Q: An arginine stands on one of the strands of this site, beside a helical face and a long loop. What protein is this, and what are the starting sequences?

A: The target is a polymerase nucleotidyl transferase domain-containing protein from an Acidobacteriota bacterium, possibly just one domain of it. None of these binders has been made or tested, so structures and binding effects alike are predictions.

Target: MSGRQKYFQLNHEYPLFDEVGSIVAKTIGVVLQIAKSLKKLEGVQEAYLYGSFARNQQDSASDIDVLVVGNPKGGALAEEMRKLERRLGREINYTVLAPKEFESRRARKDAFLENVWHNKRVSLVGAA

Starting minibinder: SNEEFIAVLEPFQGNYYIGFIIARPNEITIVDVVEFPEKDLKNHEKYVEKGLKKVKKQSKKLYKKFKPLAKKLIKAIKKYLKNQ

Co-folded model of the target and the binder:
């Protein structure tokens, strides 16, 4: 790490700075890079970061866990994820669900998706 | 309740990132992101405005929330640059 990370937070009405600010300060470079890449990729309808990074419980060896909902071209997604892994120096575990499969698994309360939605997460692509 | 903010970090691997972010109790949403080279920091206004335009295309409601924050960010970076 070559320099200090500086954070320009300009919303003085942000009362949870200690909690959310800590997450943002520690992980924001990683999170913003992944979001940038996935937002450019065709076929990605929604994407979420979950697991230890979303809970700010990551260590130097932690993998990055990403859920992608959509129908991206598999080769393009895989290549982009490999590029991100090299830039970030971490493995990215990604799961891709077609929108219909995602909706179906949510409706039947699939254990994986229930866990993602009952814990902290970062929405990288999709509804605001 | 939701909290909107804009985050800018020191360069990460040669680039600045401007994130337009909403914080919720169990979810942080990255509304949009703009990346620009470290050497181009004095042109930060155009990158902040680029991000604000992208937010506006997604939601007029979010644009209204982020617009005053973007103006404050532009002023803060300009002040930082004067004090270098």
């Amino acid at each position: 790490m070559s320099g200090r990370q500086k954070y320009f937070q300009l919303n003085h009405e942000y009362p949870l700075f200690d909690e959310v600010g800590s997450i943002v300060a520690k992980t924001i470079g990683v999170v913003l890079q992944i979001a940038k890449s996935l937002k450019k990729l065709e076929g990605v309808q929604e994407a979420y970061l979950y697991g230890s990074f979303a809970r700010n419980q990551q260590d130097s060896a932690s993998d990055i866990d990403v859920l992608v909902v959509g129908n991206p071209k598999g080769g393009a997604l895989a290549e982009e994820m490999r590029k991100l892994e090299r830039r970030l120096g971490r493995e990215i575990n990604y799961t891709v669900l077609a929108p219909k499969e995602f909706e179906s698994r949510r409706a039947r309360k699939d254990a994986f998706l229930e866990n993602v939605w009952h814990n902290k997460r970062v929405s990288l692509v999709g509804a605001a | 309740s939701n909290e909107e903010f804009i985050a800018v970090l020191e360069p990460f691997q040669g680039n600045y990132y401007i994130g337009f972010i909403i914080a919720r109790p169990n979810e942080i949403t990255i509304v949009d992101v703009v990346e620009f080279p470290e050497k181009d920091l004095k042109n930060h206004e155009k990158y902040v405005e680029k991000g604000l335009k992208k937010v506006k295309k997604q939601s007029k409601k979010l644009y209204k929330k982020f617009k005053p924050l973007a103006k404050k960010l532009i002023k803060a970076i300009k002040k930082y640059l004067k004090n270098q």

Each round makes substitutions in the binder and is compared with the template, the best design so far.

Q: The first round is I21V+E27R. Binder I21 grazes target I28, while E27 lies against target R121 and S123 and forms a salt bridge with R121. Is this likely to hurt the interaction?

A: Yes, it is predicted to. V21 brushes target L32, R27 puts a positive charge beside R121, and the binder moves. Trading attraction for repulsion is a plausible cause, though the two substitutions aren't separated.

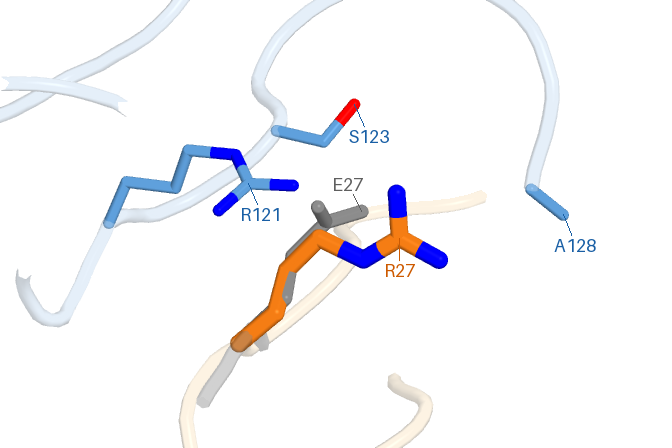
E27R with target R121, S123 and A128; close-ups show the old side chain in gray, the new in orange and target residues in blue. The close-ups each come from a single predicted structure, whose polar contacts are dashed; the text follows the consensus of the predictions, so the two can differ.

Q: Binder K72, on the second helix, rests against target L10. Does K72R make binding stronger or weaker?

A: Neither; it is computed to be about equal. Arginine keeps that contact and adds a hydrogen bond to the L10 backbone, apparently worth little.

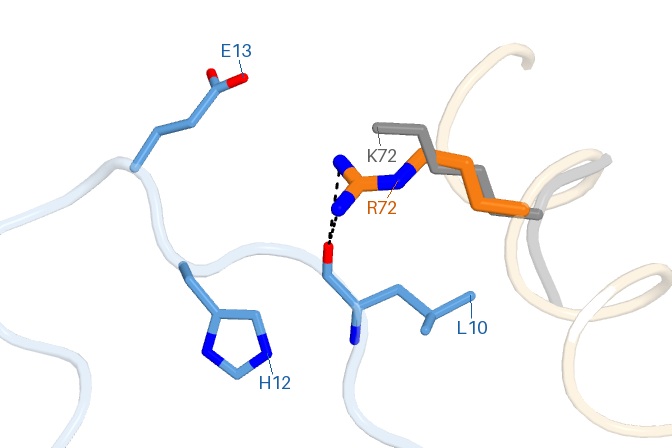
K72R with target L10, H12 and E13.

Q: Binder E3 touches target Y14 and P15. Binder E10 touches target Q5 and K6, with backbone hydrogen bonding and a salt bridge to K6. Is E3M+E10D a stronger binder than the template?

A: No, it is predicted to be equivalent. Neither new residue keeps a steady contact, which suggests the old ones contribute little.

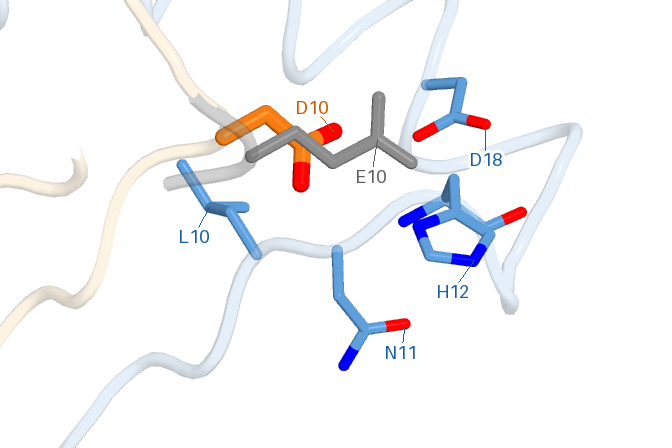
E10D with target L10, N11, H12 and D18, the old binder laid onto the new pose.

Q: Binder F5 sits against target V20 and V24. Would F5Y compromise the hold?

A: Unlikely; the modelled hold stays about the same. The more polar ring meets target L16 instead, and binder E10 loses its packing with target Q5 and K6. This region seems to tolerate rearrangement.

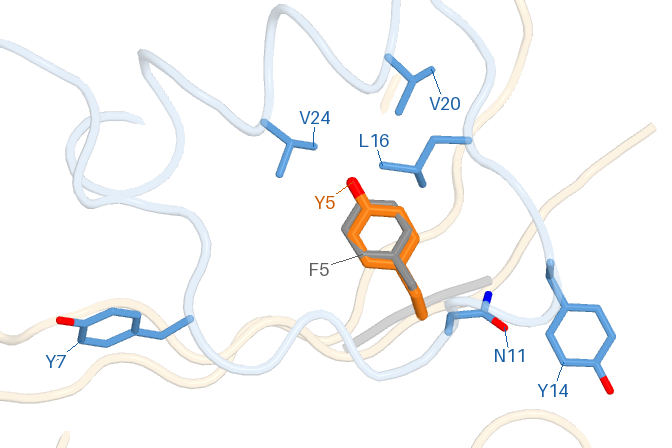
F5Y with target Y7, N11, Y14, L16, V20 and V24.

Q: Binder L9 nestles among target Q5, Y7 and I28, and E10 pairs with target K6. What does L9W+E10D do to the interaction?

A: It loosens it greatly in the prediction, leaving no reliable placement from which to read contacts. E10D was tolerated alongside E3M, so suspicion falls on tryptophan's bulk, although L9W isn't tried alone.

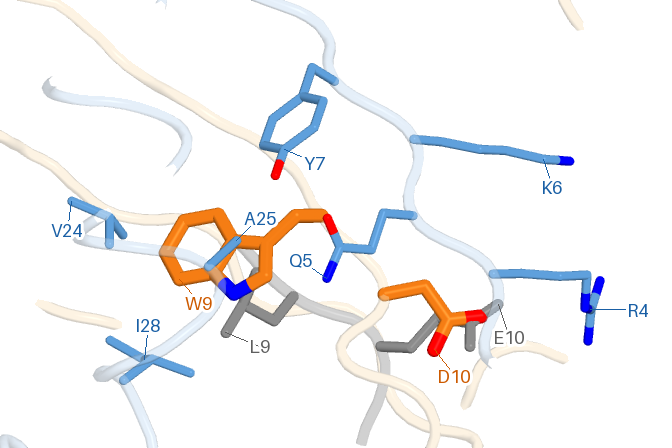
L9W+E10D with target R4, Q5, K6, Y7, V24, A25 and I28.

Q: Binder P11, in the first strand, has no lasting contact with the target. Is P11R likely to hurt?

A: No, it is predicted to help, and it becomes the template. R11 has no lasting contact either, but the binder resettles. Its E4 meets target F17 and its E10 meets target I28, while its E3, F5 and L9 leave target Y14, V24 and I28, respectively. Proline restricts the backbone and lacks an amide hydrogen, so removing it may let the strand sit better.

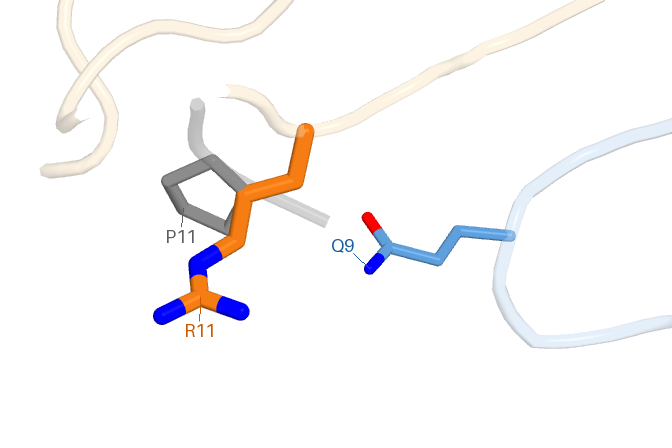
P11R with target Q9.

Q: Binder E27 still touches target S123 and bridges to R121. Is binding stronger or weaker with E27D?

A: Much weaker, by prediction, so the template keeps glutamate. Aspartate touches R121 but loses the salt bridge and the S123 contact, and binder N26 loses its backbone hydrogen bond to R121. The charge is unchanged, so the side chain is probably too short.

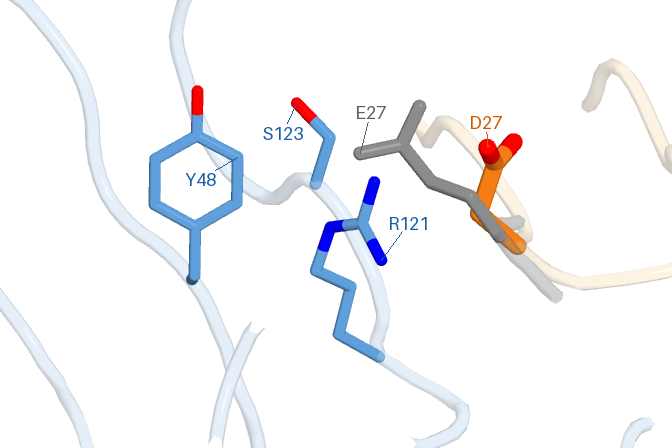
E27D with target Y48, R121 and S123.

Q: Binder A76, on the second helix, makes no consistent contact. Is A76L a stronger binder than the template?

A: No, it is computed to be equivalent. Leucine reaches target F8 and L10, and binder E4 gains a hydrogen bond to target N11. The contacts don't explain why this brings no benefit.

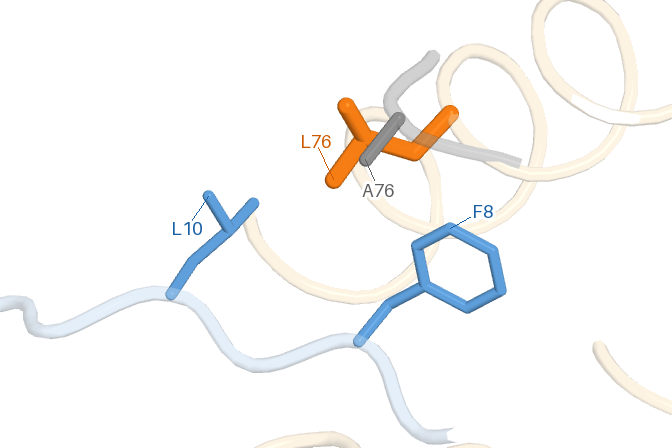
A76L with target F8 and L10.

Q: Binder N26 and V31 hydrogen-bond through their backbones to target R121 and K39, respectively. Would N26G+V31S compromise the hold?

A: Yes, severely, according to the prediction. Both bonds survive, so the contacts don't account for it. Glycine adds flexibility and serine favors strands less than valine does, so either might unsettle this segment.

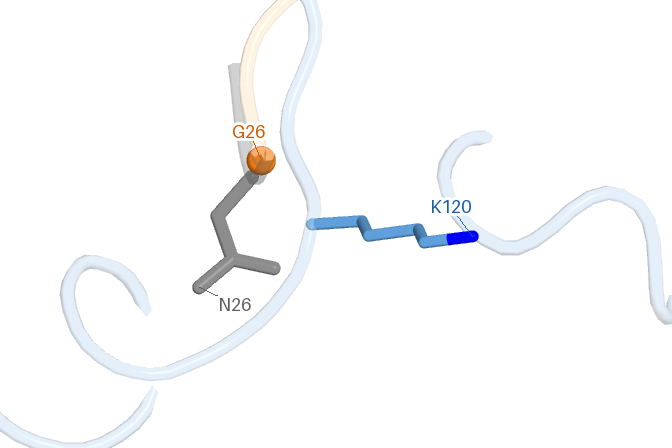
N26G with target K120.

Q: Binder A23 touches target V20, and binder Y80 now lies against target L10. What does A23K+Y80E do?

A: It tightens the predicted interaction and becomes the template, carrying P11R along. K23 skims target S22 and I23, and E80 stays against L10. Binder I28 gains target V24, while binder E4 leaves target F17. A snugger fit around binder I28 may contribute, but neither substitution can be credited alone.

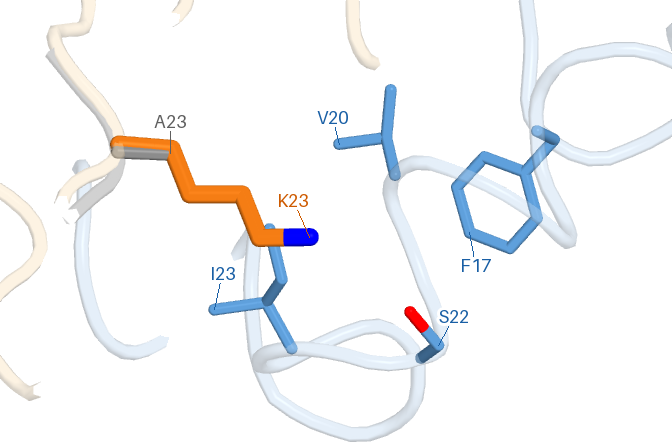
A23K with target F17, V20, S22 and I23.

Q: Binder E4 now leans on target K6, and binder D32 only grazes target K39. Is E4R+D32E likely to hurt?

A: No, the modelled interaction stays about the same. R4 hydrogen-bonds to target Q5, and E32 remains at the fringe of K39. Charge at binder position 4 seems to matter little.

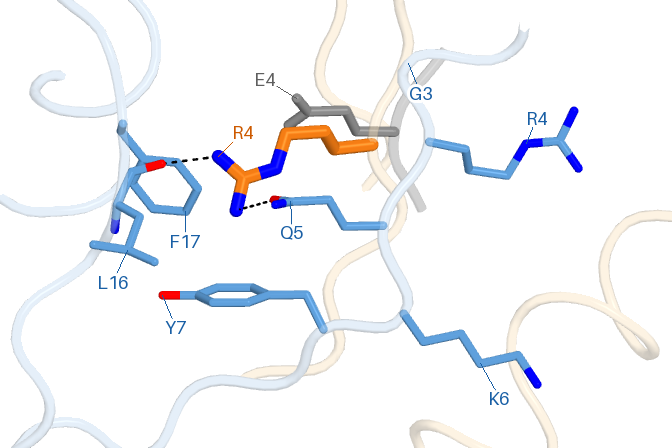
E4R with target G3, R4, Q5, K6, Y7, L16 and F17.

Q: Binder I30 fits among target V31, L32, A35 and V122, its backbone bonding to target K39 and S123. Binder L69 brushes target K6 and Y7. Is I30M+L69V stronger or weaker?

A: Weaker, in the prediction. M30 keeps the backbone bonds but loses L32, V69 has no steady contact, and binder F12 leaves target G29 and V30. Branched isoleucine may fill this hydrophobic patch better than flexible methionine, though L69V could share the responsibility.

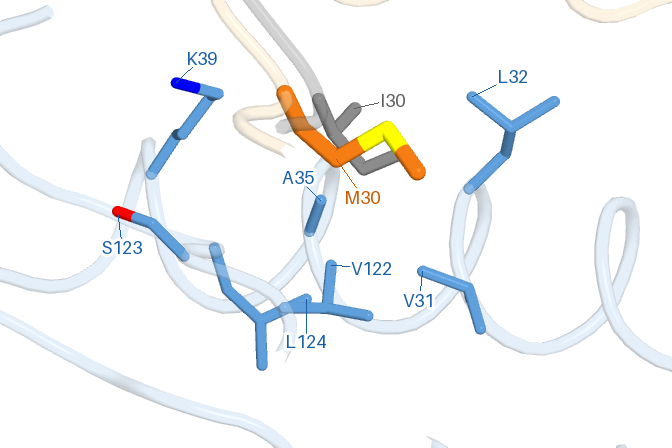
I30M with target V31, L32, A35, K39, V122, S123 and L124.

Q: In this template too, binder E27 touches target S123 and bridges to R121. Does E27D give a stronger binder here?

A: No, a far weaker one is predicted. The salt bridge, the S123 contact and the backbone bond from binder N26 disappear again. Binder E10 gains target G29, but binder I28 and E35 lose target V24 and K36. The repeat supports the idea that reach matters.

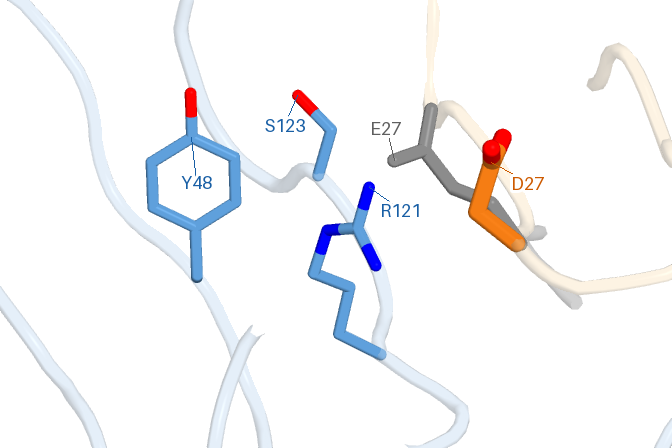
E27D with target Y48, R121 and S123.

Q: Binder Q13 hydrogen-bonds to the backbone of target R87, and binder V33 lies against target L32, A35, K36 and K39. Would Q13D+V33D compromise the hold?

A: Yes, the predicted loss is large, and no dependable binding arrangement emerges. Despite the nearby lysines, aspartate at 33 would press a charge against nonpolar surface. At 13 it couldn't donate a side-chain hydrogen bond as glutamine can. Either could be the cause.

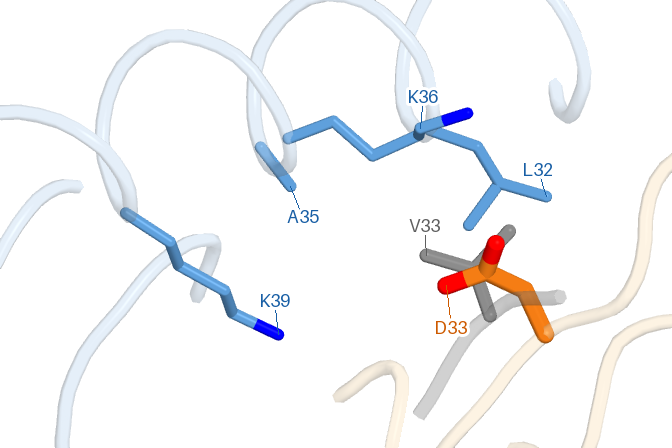
V33D with target L32, A35, K36 and K39.

Q: What does E4I do, given that binder E4 rests on target K6?

A: Nothing notable; the computed interaction holds. Isoleucine finds no regular partner. Together with the E4R result, this suggests a permissive position.

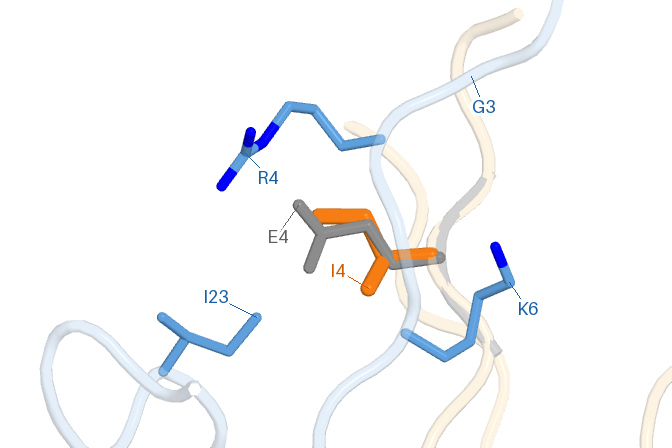
E4I with target G3, R4, K6 and I23.

Q: Binder E10 lies against target I28 and L32, and binder D32 is at the edge of target K39. Is E10K+D32E likely to hurt?

A: No, the interaction is expected to stay about the same. K10 keeps only I28, and E32 again just grazes K39. With nonpolar partners, position 10 probably contributes through its carbon chain more than its charge.

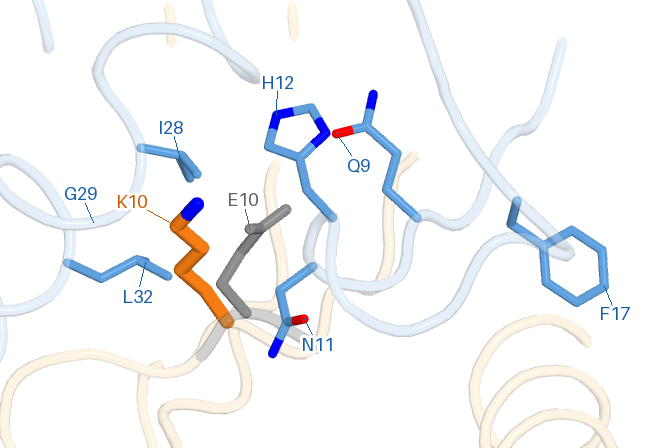
E10K with target Q9, N11, H12, F17, I28, G29 and L32.

Q: E27P replaces the binder glutamate that touches target S123 and bridges to R121. Stronger or weaker?

A: Weaker, as modelled. Proline contacts target R121, V122 and S123 but cannot form the salt bridge. Binder N26 trades its backbone-to-backbone bond with R121 for hydrogen bonds to the backbones of target N119 and R121, plus contact with K120. These may partly compensate, since the drop is smaller than with aspartate.

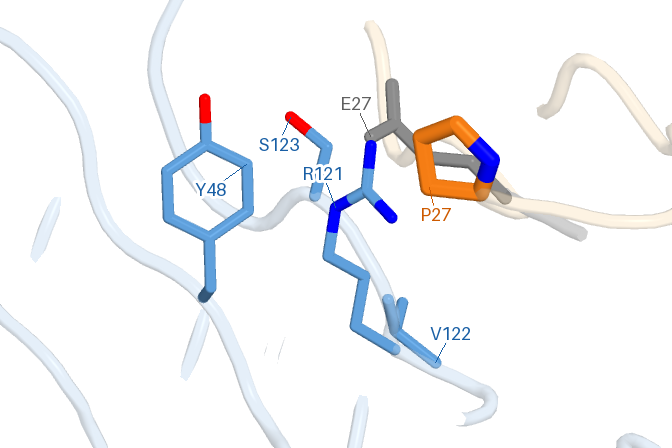
E27P with target Y48, R121, V122 and S123.

Q: Which design is best overall?

A: The one carrying P11R+A23K+Y80E, which is predicted to bind far better than the start, with a confidently modelled interface.

Final binder: SNEEFIAVLERFQGNYYIGFIIKRPNEITIVDVVEFPEKDLKNHEKYVEKGLKKVKKQSKKLYKKFKPLAKKLIKAIKKELKNQ

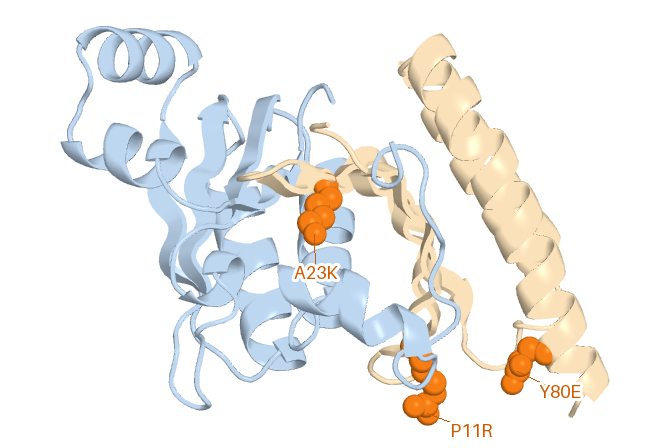
The whole final complex, with the target pale blue, the binder pale orange and side chains that differ from the start as orange spheres.

Q: What does this target want from a binder?

A: The predictions favor a strand paired with the target's own, binder N26, I28 and I30 bonding backbone to backbone with target R121 and S123. Position 27 is best as glutamate, long enough to bridge to R121. Every variant with aspartate, proline or arginine there does worse.

They also favor branched hydrophobic side chains along that strand: binder I28 against target V24 and V122, and binder I30 and V33 against the helix bearing target L32 and A35. Binder F12 and Y17 add aromatic packing around target Q33, and binder Q13 bonds to the backbone of target R87. Support for individual side chains here comes only from contacts or paired substitutions.

Binder positions 4, 10, 32, 72 and 76 tolerate the changes tried, and extra contacts from 72 or 76 bring no predicted gain. The predictions favor arginine over proline at 11, and K23 with E80 as a pair. They argue against L9W+E10D, N26G+V31S, I30M+L69V and Q13D+V33D, and against any loss of the salt bridge to target R121.